# Reading an antibody interface with a C-type lysozyme inhibitor domain

The surface this antibody Fv covers combines strands bearing aromatic and arginine side chains with a glycine-rich loop carrying an aspartate. It belongs to a C-type lysozyme inhibitor domain-containing protein from Rhizobiaceae. All structures and binding effects here are computed, and only experiments could confirm them.

Target sequence: MIRRLRVIAGLVAFAAPAMPAMAEDVPTAVYKCDGGSTFTVRFENDTAYVSFPDGKTYDLPVAISGDGFRYEADGVELRGRGEDATLTVPGTAPLVCRAEDAD

Starting antibody: VH: EVQLVQSGAEVKKPGESLKISCKGSGYDFTEHDIGWVRQMPGKGLEWMGDIFPKDSDTYYSEKFKVQVTISADKSISTAYLQWSSLKASDTAMYYCARDSDRPDVPLVYWGQGTLVTVSS VL: DIVMTQTPLSLSVTPGQPASISCRSSQSLVAPLGKNALHWYLQKPGQSPQLLIYEASKRFEGVPDRFSGSGSGTDFTLKISRVEAEDVGVYYCMQTASTVHTFGQGTKVEIK

Structure prediction before any mutation:
């Protein structure tokens, strides 16, 4: 089972004539965290765009990392490896999370 | 120039302890993972685990996590692989390797290997 | 752990002929960054391994263009368009989609 890049677009205009143009093939991950939190990350232009269900967002530029990845701005850090990630926001406990299998 | 230099070959008996080393130079040792790879005689490569020296964050293959300890001493830019009690089945070549400057690309710069022979 | 399966395990090639090596994973290797977290290494006789291809299809610096990688998800292929004597050795795929990395069993390439 080899899958292409995750395709977000439905092919047929079945669902959304008023939607933006065809969904872009932009890497997106959904993280489920200890304590029940969840957030979505879109990885585009060397930036991680973190979005919470309540509308809160963080735009985190890429930062130096070894094995794995790191994105950071103003003390907010998304750092991860494989399916694991930790989101750290100043003044809050870090969120320890795993990516959901989107395939 | 990135270089990884490993300690010399070892001949040991079952039950003995051993700590082999991997010294990194030519880069900031604390900012890159060091991974360990086993190769048994005539066999393939097996990823054992790795360490990020800055904070000692360590990952192990399930197969190896109770058999070896991975550590680092960042003051001397050296990573270690350690057994408390060797078995004959630990006879193998052991490589260390540093990751890429790119995200998610490990095992780019390799040490020369350390041959460990464990026989009764 | 993600199981990586290579085929064939051994390949005997006439110089100048193409070679193709398959690597399959027990689950998708699409990492959260959206890239295929699959890499190819060559271990020449008596040497440490060296990186050839990263992220399924990207050649590492200094790697000749006769080496190419392709595939996505769970099925990946390394091709050598014209095998040369210096290409002899064992080729391994390795995944980094999981926090615990795994190698394939290796494919020994020989000149006949």
């Amino acid at each position: 089972m080899i899958r292409r890049l995750r395709v977000i677009a439905g092919l047929v205009a079945f669902a959304a004539p008023a939607m933006p143009a065809m969904a872009e093939d932009v890497p997106t991950a959904v993280y489920k965290c200890d304590g029940g939190s969840t957030f979505t990350v879109r990885f585009e232009n060397d930036t991680a765009y973190v979005s919470f269900p309540d509308g809160k967002t963080y735009d985190l530029p890429v930062a130096i990392s070894g094995d794995g990845f790191r994105y950071e701005a103003d003390g907010v850090e998304l750092r991860g490896r494989g399916e694991d990630a930790t989101l750290t926001v100043p003044g809050t406990a870090p969120l320890v999370c795993r990516a959901e299998d989107a395939d | 120039e990135v270089q990884l230099v490993q300690s010399g070959a070892e001949v040991k008996k079952p039950g003995e302890s051993l700590k082999i080393s991997c010294k990194g130079s030519g880069y900031d040792f604390t900012e890159h993972d060091i991974g360990w790879v086993r190769q048994m005689p005539g066999k393939g490569l097996e990823w054992m685990g790795d360490i990020f020296p800055k904070d000692s964050d360590t990952y192990y293959s399930e197969k190896f996590k109770v058999q070896v300890t991975i550590s680092a001493d960042k003051s001397i830019s050296t990573a270690y692989l350690q057994w408390s009690s060797l078995k004959a089945s630990d006879t193998a070549m052991y490589y260390c390797a540093r990751d890429s400057d790119r995200p998610d690309v490990p095992l780019v710069y390799w040490g020369q290997g350390t041959l460990v022979t464990v026989s009764s | 752990d993600i199981v990586m399966t290579q085929t064939p395990l051994s390949l005997s090639v006439t110089p100048g002929q193409p070679a193709s090596i398959s690597c399959r994973s027990s689950q998708s290797l699409v990492a959260p960054l959206g890239k295929n977290a699959l890499h190819w290494y060559l271990q020449k006789p008596g040497q440490s391994p060296q990186l050839l291809i990263y992220e399924a299809s990207k050649r590492f610096e200094g790697v000749p263009d006769r080496f190419s990688g392709s595939g996505s998800g769970t099925d990946f292929t390394l091709k050598i368009s014209r095998v040369e004597a210096e290409d002899v050795g064992v080729y391994y795929c390795m995944q980094t989609a999981s926090t615990v990395h795994t190698f394939g069993q290796g494919t020994k390439v020989e000149i006949k």

Antibody residues are marked HC (heavy chain) or LC (light chain); unmarked residues are the target's. Numbering is sequential along each chain. Each candidate is made from, and compared with, the best design so far, called the template.

## LC H101E

Problem: What happens when glutamate replaces this CDR-L3 histidine?

Solution: LC H101E is predicted to weaken binding, so the template stays. The histidine hydrogen-bonds to D67 and R81, whereas the candidate cannot be placed reliably. Repulsion between glutamate and D67 is a possible cause.

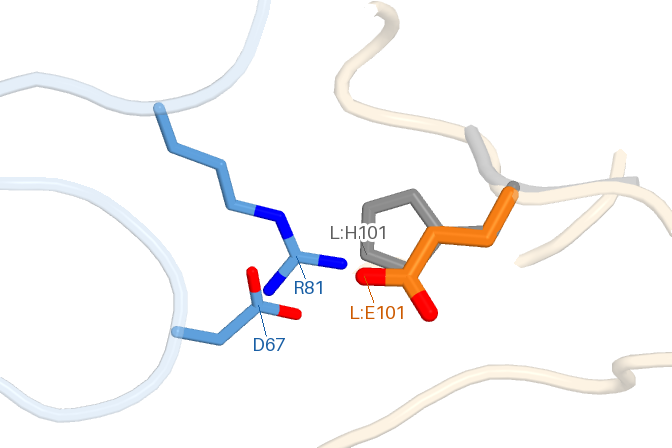
LC H101E laid onto the template's pose, with the old side chain gray, the new one orange, and target D67 and R81 blue. These views use one predicted model apiece and draw its polar contacts as dashes; the text goes by what most predictions agree on, which may be fewer bonds.

## LC T99H

Problem: How does histidine compare with threonine here in CDR-L3?

Solution: LC T99H leaves predicted binding about the same and is not kept. Both residues lie against R81 and D84 and hydrogen-bond through their backbone to R81 and E83. Histidine adds packing and hydrogen bonding with E83, to no evident benefit.

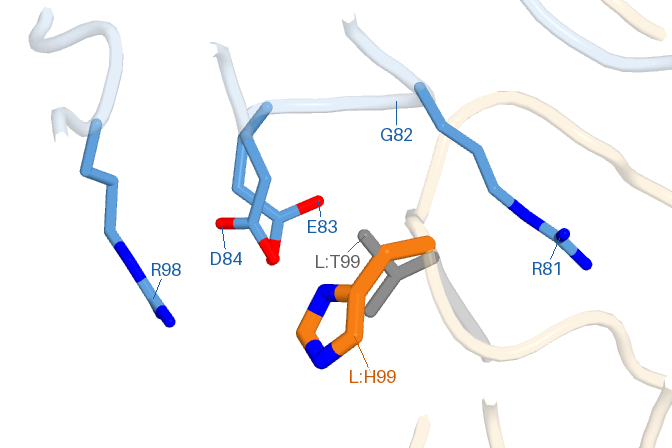
LC T99H with target R81, G82, E83 and D84.

## HC R102F

Problem: What follows from trading a CDR-H3 arginine for phenylalanine?

Solution: With HC R102F, predicted binding is essentially unchanged, and the template stands. Arginine only grazes G66, while phenylalanine rests on V62. Elsewhere, HC D55 loses its salt bridge to R79, which may offset the new packing.

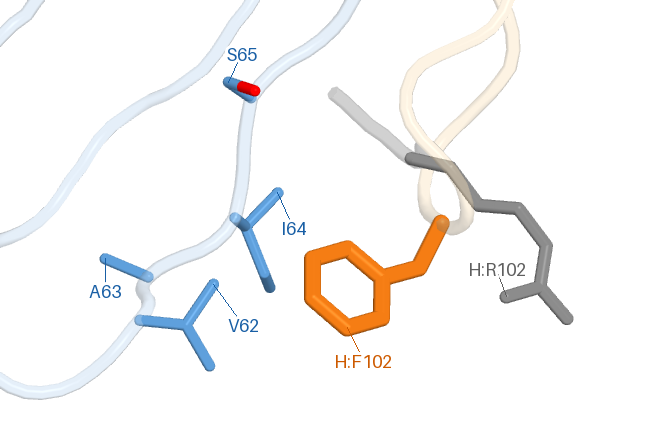
HC R102F, with the template laid onto the new pose, beside target V62, A63, I64 and S65.

## LC H101I

Problem: How does isoleucine fare in place of the CDR-L3 histidine?

Solution: Predicted binding is weaker with LC H101I, which is dropped. No dependable pose emerges, but an isoleucine side chain cannot make histidine's hydrogen bonds to D67 and R81. Since glutamate also falls short, the site probably suits a polar group without negative charge.

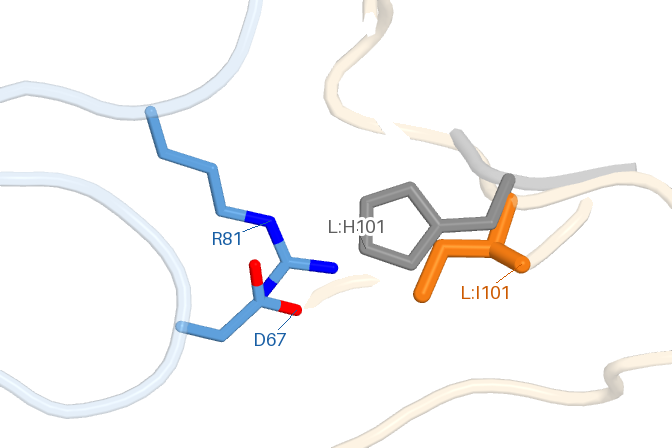
LC H101I laid onto the template's pose, with target D67 and R81.

## LC P32I

Problem: What does exchanging a CDR-L1 proline for isoleucine do?

Solution: LC P32I is predicted to strengthen binding, and this candidate becomes the template. Proline merely brushes P27, A29, Y31, F43 and G82. Isoleucine settles against A29, F43 and F69, suggesting that its branched side chain fills this hydrophobic patch better.

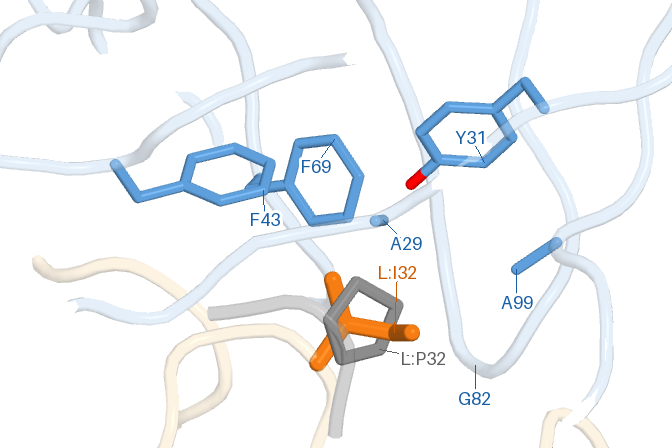
LC P32I with target A29, Y31, F43 and F69.

## HC D104Y

Problem: A CDR-H3 aspartate becomes tyrosine. How does the interface respond?

Solution: The modelled interface improves, and HC D104Y is carried forward. Aspartate hydrogen-bonds with the backbone of G66 and G68 but sits near the similarly charged D67. Tyrosine keeps the backbone pairing with G68 and lies against G68 and F69. Less repulsion and more packing plausibly outweigh the lost hydrogen bonds.

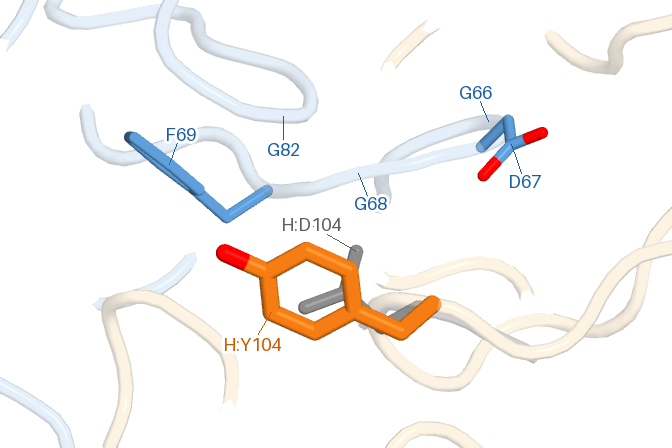
HC D104Y with target G66, D67, G68 and F69.

## LC A97W

Problem: What is the effect of tryptophan in place of a CDR-L3 alanine?

Solution: Predicted binding is much weaker with LC A97W, so the template is retained. Alanine makes only glancing contact with G82. The candidate has no trustworthy pose, so it is only an inference that the large ring lacks room.

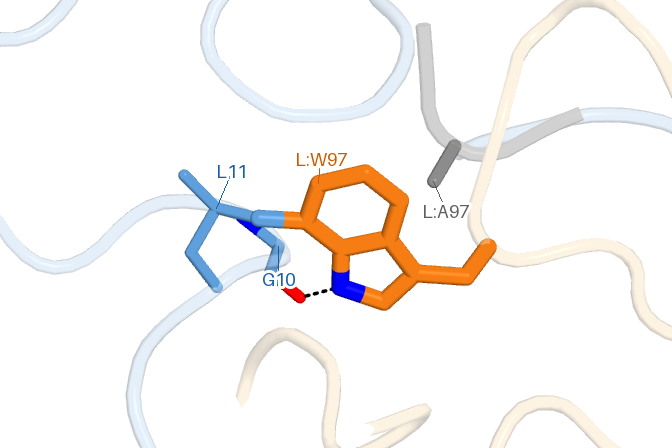
LC A97W with target G10 and L11.

## HC P103G

Problem: How does glycine compare with this CDR-H3 proline?

Solution: The modelled interface deteriorates, and HC P103G is set aside. Proline rests against F69, whereas glycine scarcely reaches S65. Removing the ring gives up nonpolar contact and may also loosen the loop.

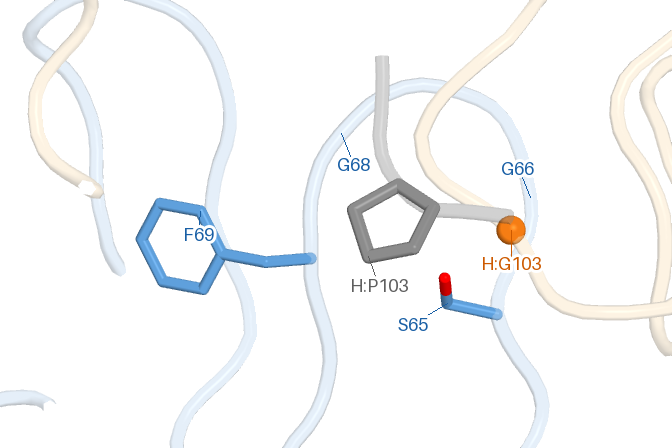
HC P103G with target S65, G66, G68 and F69.

## HC D33W

Problem: What happens when a CDR-H1 aspartate becomes tryptophan?

Solution: HC D33W makes predicted binding stronger and joins the template. Aspartate forms a salt bridge with R81 and a hydrogen bond to the D67 backbone, but puts negative charge beside D67. Tryptophan keeps only the packing on D67. Elsewhere, HC E31 gains a salt bridge to R70, and HC D99 and HC S100 gain hydrogen bonds to the G66 backbone. These gains and the relieved repulsion may repay the losses.

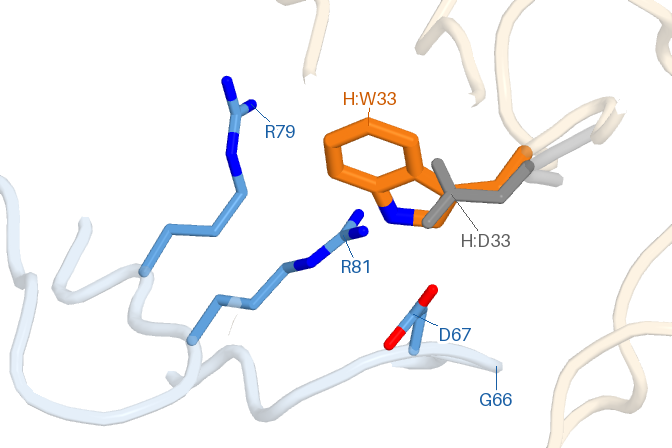
HC D33W with target G66, D67, R79 and R81.

## HC D50Q

Problem: What happens when a CDR-H2 aspartate becomes glutamine?

Solution: HC D50Q is predicted to weaken binding greatly and is rejected. This aspartate also lies near D67 and forms a salt bridge with R81. Glutamine hydrogen-bonds to both and leans on R81, while LC T99 trades its R81 packing for hydrogen bonds to D84 and the R81 backbone. With HC D33 already replaced, R81 probably needs this remaining charged partner more than neutral hydrogen bonds.

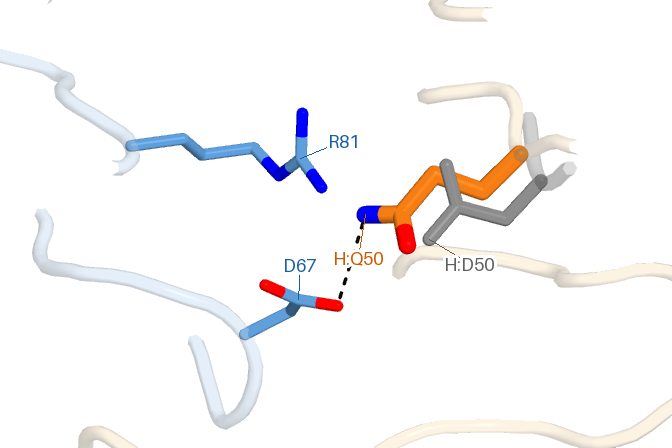
HC D50Q with target D67 and R81.

## LC I32E

Problem: How does glutamate fare in place of the CDR-L1 isoleucine?

Solution: The modelled interface deteriorates sharply with LC I32E, so isoleucine stays. It contacts A29, F43 and F69, while the candidate's placement is uncertain. Burying a charge against such nonpolar residues is likely to be costly.

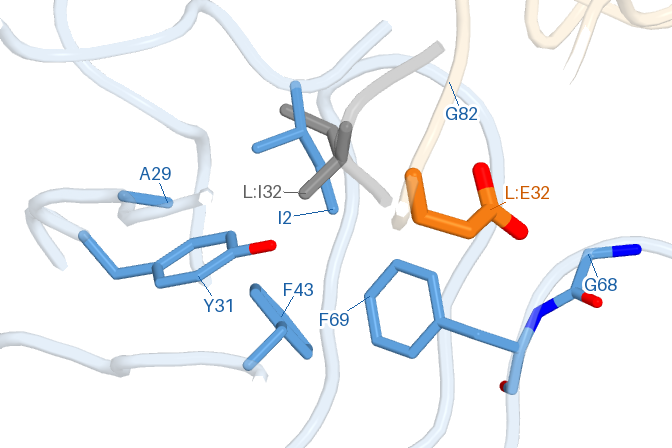
LC I32E with target A29, Y31, F43 and F69.

## HC Y104D

Problem: What does aspartate do at this CDR-H3 position in the current template?

Solution: HC Y104D is predicted to weaken binding, and tyrosine remains. Aspartate still contacts G68, but its backbone pairing shifts to S65 and its charge again neighbours D67. HC S100 loses its backbone bond to G66, and LC I32 its packing against F69. The result supports the idea that an acid is unfavorable here.

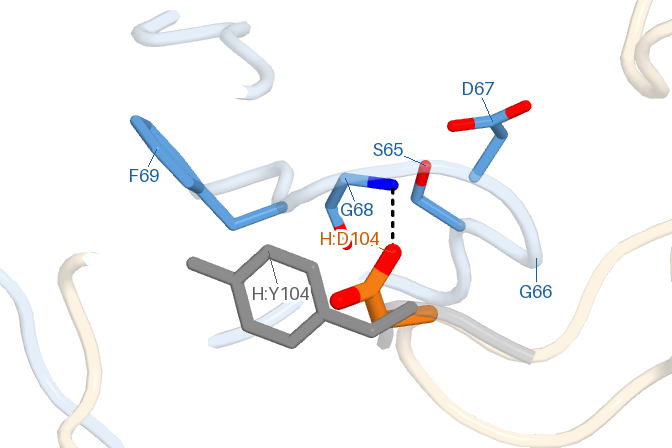
HC Y104D with target S65, G66, D67, G68 and F69.

## HC F52W

Problem: How does tryptophan compare with this CDR-H2 phenylalanine?

Solution: Predicted binding holds about level with HC F52W, and the template is unchanged. Phenylalanine lies along R79, and tryptophan reaches R70 as well. Either ring apparently offers these arginines enough surface.

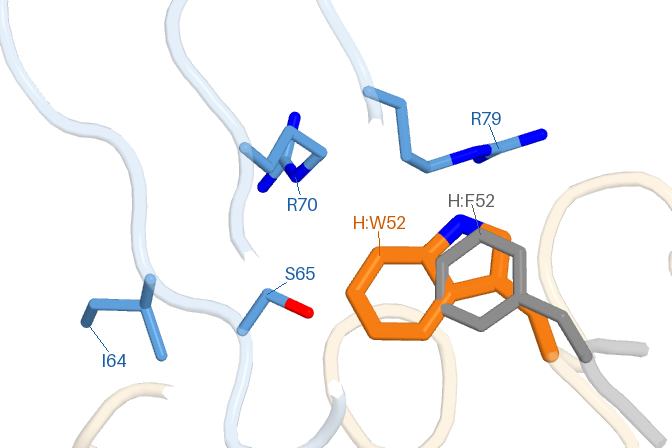
HC F52W with target I64, S65, R70 and R79.

## LC G34F

Problem: What comes of replacing a CDR-L1 glycine with phenylalanine?

Solution: LC G34F gives weaker predicted binding and is discarded. Glycine hardly touches P27. Phenylalanine packs against V26 and P27, but LC I32 loses contact with F69. The peripheral gain may come at the expense of more valuable packing.

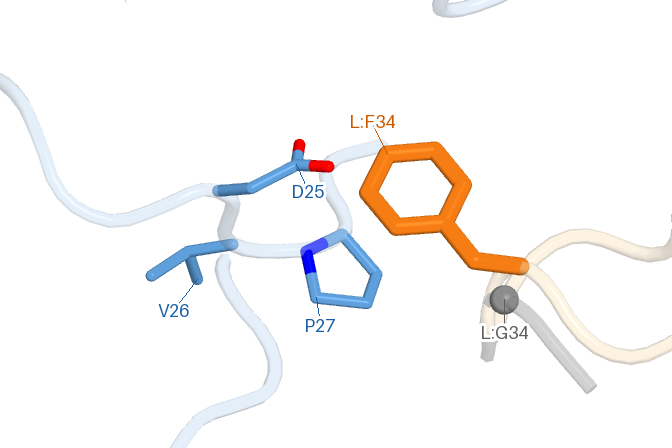
LC G34F with target D25, V26 and P27.

## HC D101Q

Problem: What is the effect of glutamine in place of this CDR-H3 aspartate?

Solution: Predicted binding is far weaker with HC D101Q, which is not adopted. Aspartate sits against I64, whereas glutamine only skims I64, S65 and G66. The salt bridges from HC E31 to R70 and HC D55 to R79 disappear. New contacts from HC Y104 to G66 and LC T99 to E83 do not compensate, nor does separating HC K54 from the like-charged R70. The aspartate may help position the heavy-chain loops.

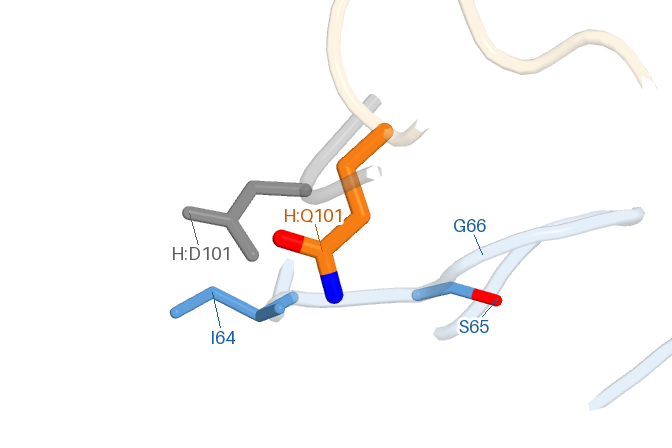
HC D101Q with target I64, S65 and G66.

## HC S100L

Problem: A CDR-H3 serine becomes leucine. What is the result?

Solution: The modelled interface improves, and HC S100L enters the template. Both residues make the same backbone hydrogen bond with G66, so local contacts do not explain the gain. HC F52 now also rests on R70, which suggests an indirect effect.

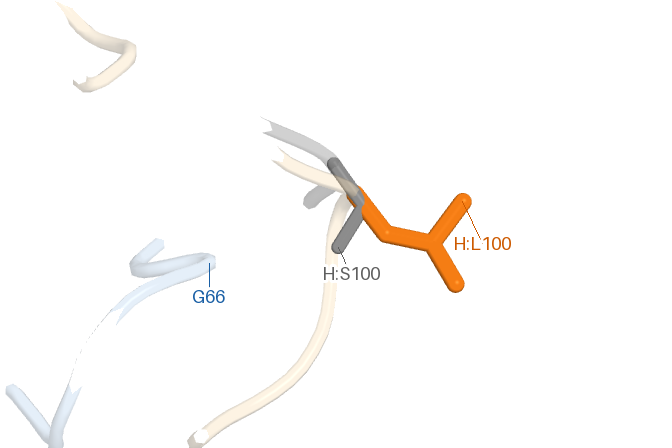
HC S100L with target G66.

## The resulting design

The best design combines LC P32I, HC D104Y, HC D33W and HC S100L. Its predicted binding is much stronger than the starting antibody's, and its interface is modelled with confidence.

Final sequence: VH: EVQLVQSGAEVKKPGESLKISCKGSGYDFTEHWIGWVRQMPGKGLEWMGDIFPKDSDTYYSEKFKVQVTISADKSISTAYLQWSSLKASDTAMYYCARDLDRPYVPLVYWGQGTLVTVSS VL: DIVMTQTPLSLSVTPGQPASISCRSSQSLVAILGKNALHWYLQKPGQSPQLLIYEASKRFEGVPDRFSGSGSGTDFTLKISRVEAEDVGVYYCMQTASTVHTFGQGTKVEIK

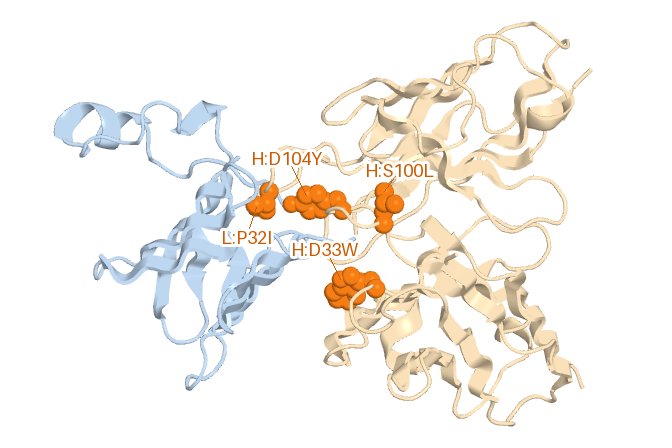
The whole final complex, with the target pale blue, the binder pale orange and side chains that differ from the start as orange spheres.

## What this target wants from a binder

Over A29, F43 and F69, the predictions favor nonpolar side chains, supplied by LC I32 and LC L33. Along the G66 to G68 loop, they favor hydrogen bonds to the target's backbone from HC D99, HC L100, HC Y104 and HC V105. Around D67, they prefer the aromatics HC W33 and HC Y104 to aspartates, with LC H101 as a hydrogen-bonding partner.

The target's arginines call for acids in the models: HC E31 for R70, HC D55 and HC D57 for R79, and especially HC D50 for R81, despite its closeness to D67. HC F52 and HC Y59 add aromatic packing against these arginines.

The predictions disfavor glutamate at LC 32, glutamate or isoleucine at LC 101, bulky rings at LC 34 and LC 97, glycine at HC 103, and glutamine at HC 50 or HC 101. Extra contacts alone do not ensure stronger predicted binding, so each is best weighed against what the rest of the interface loses.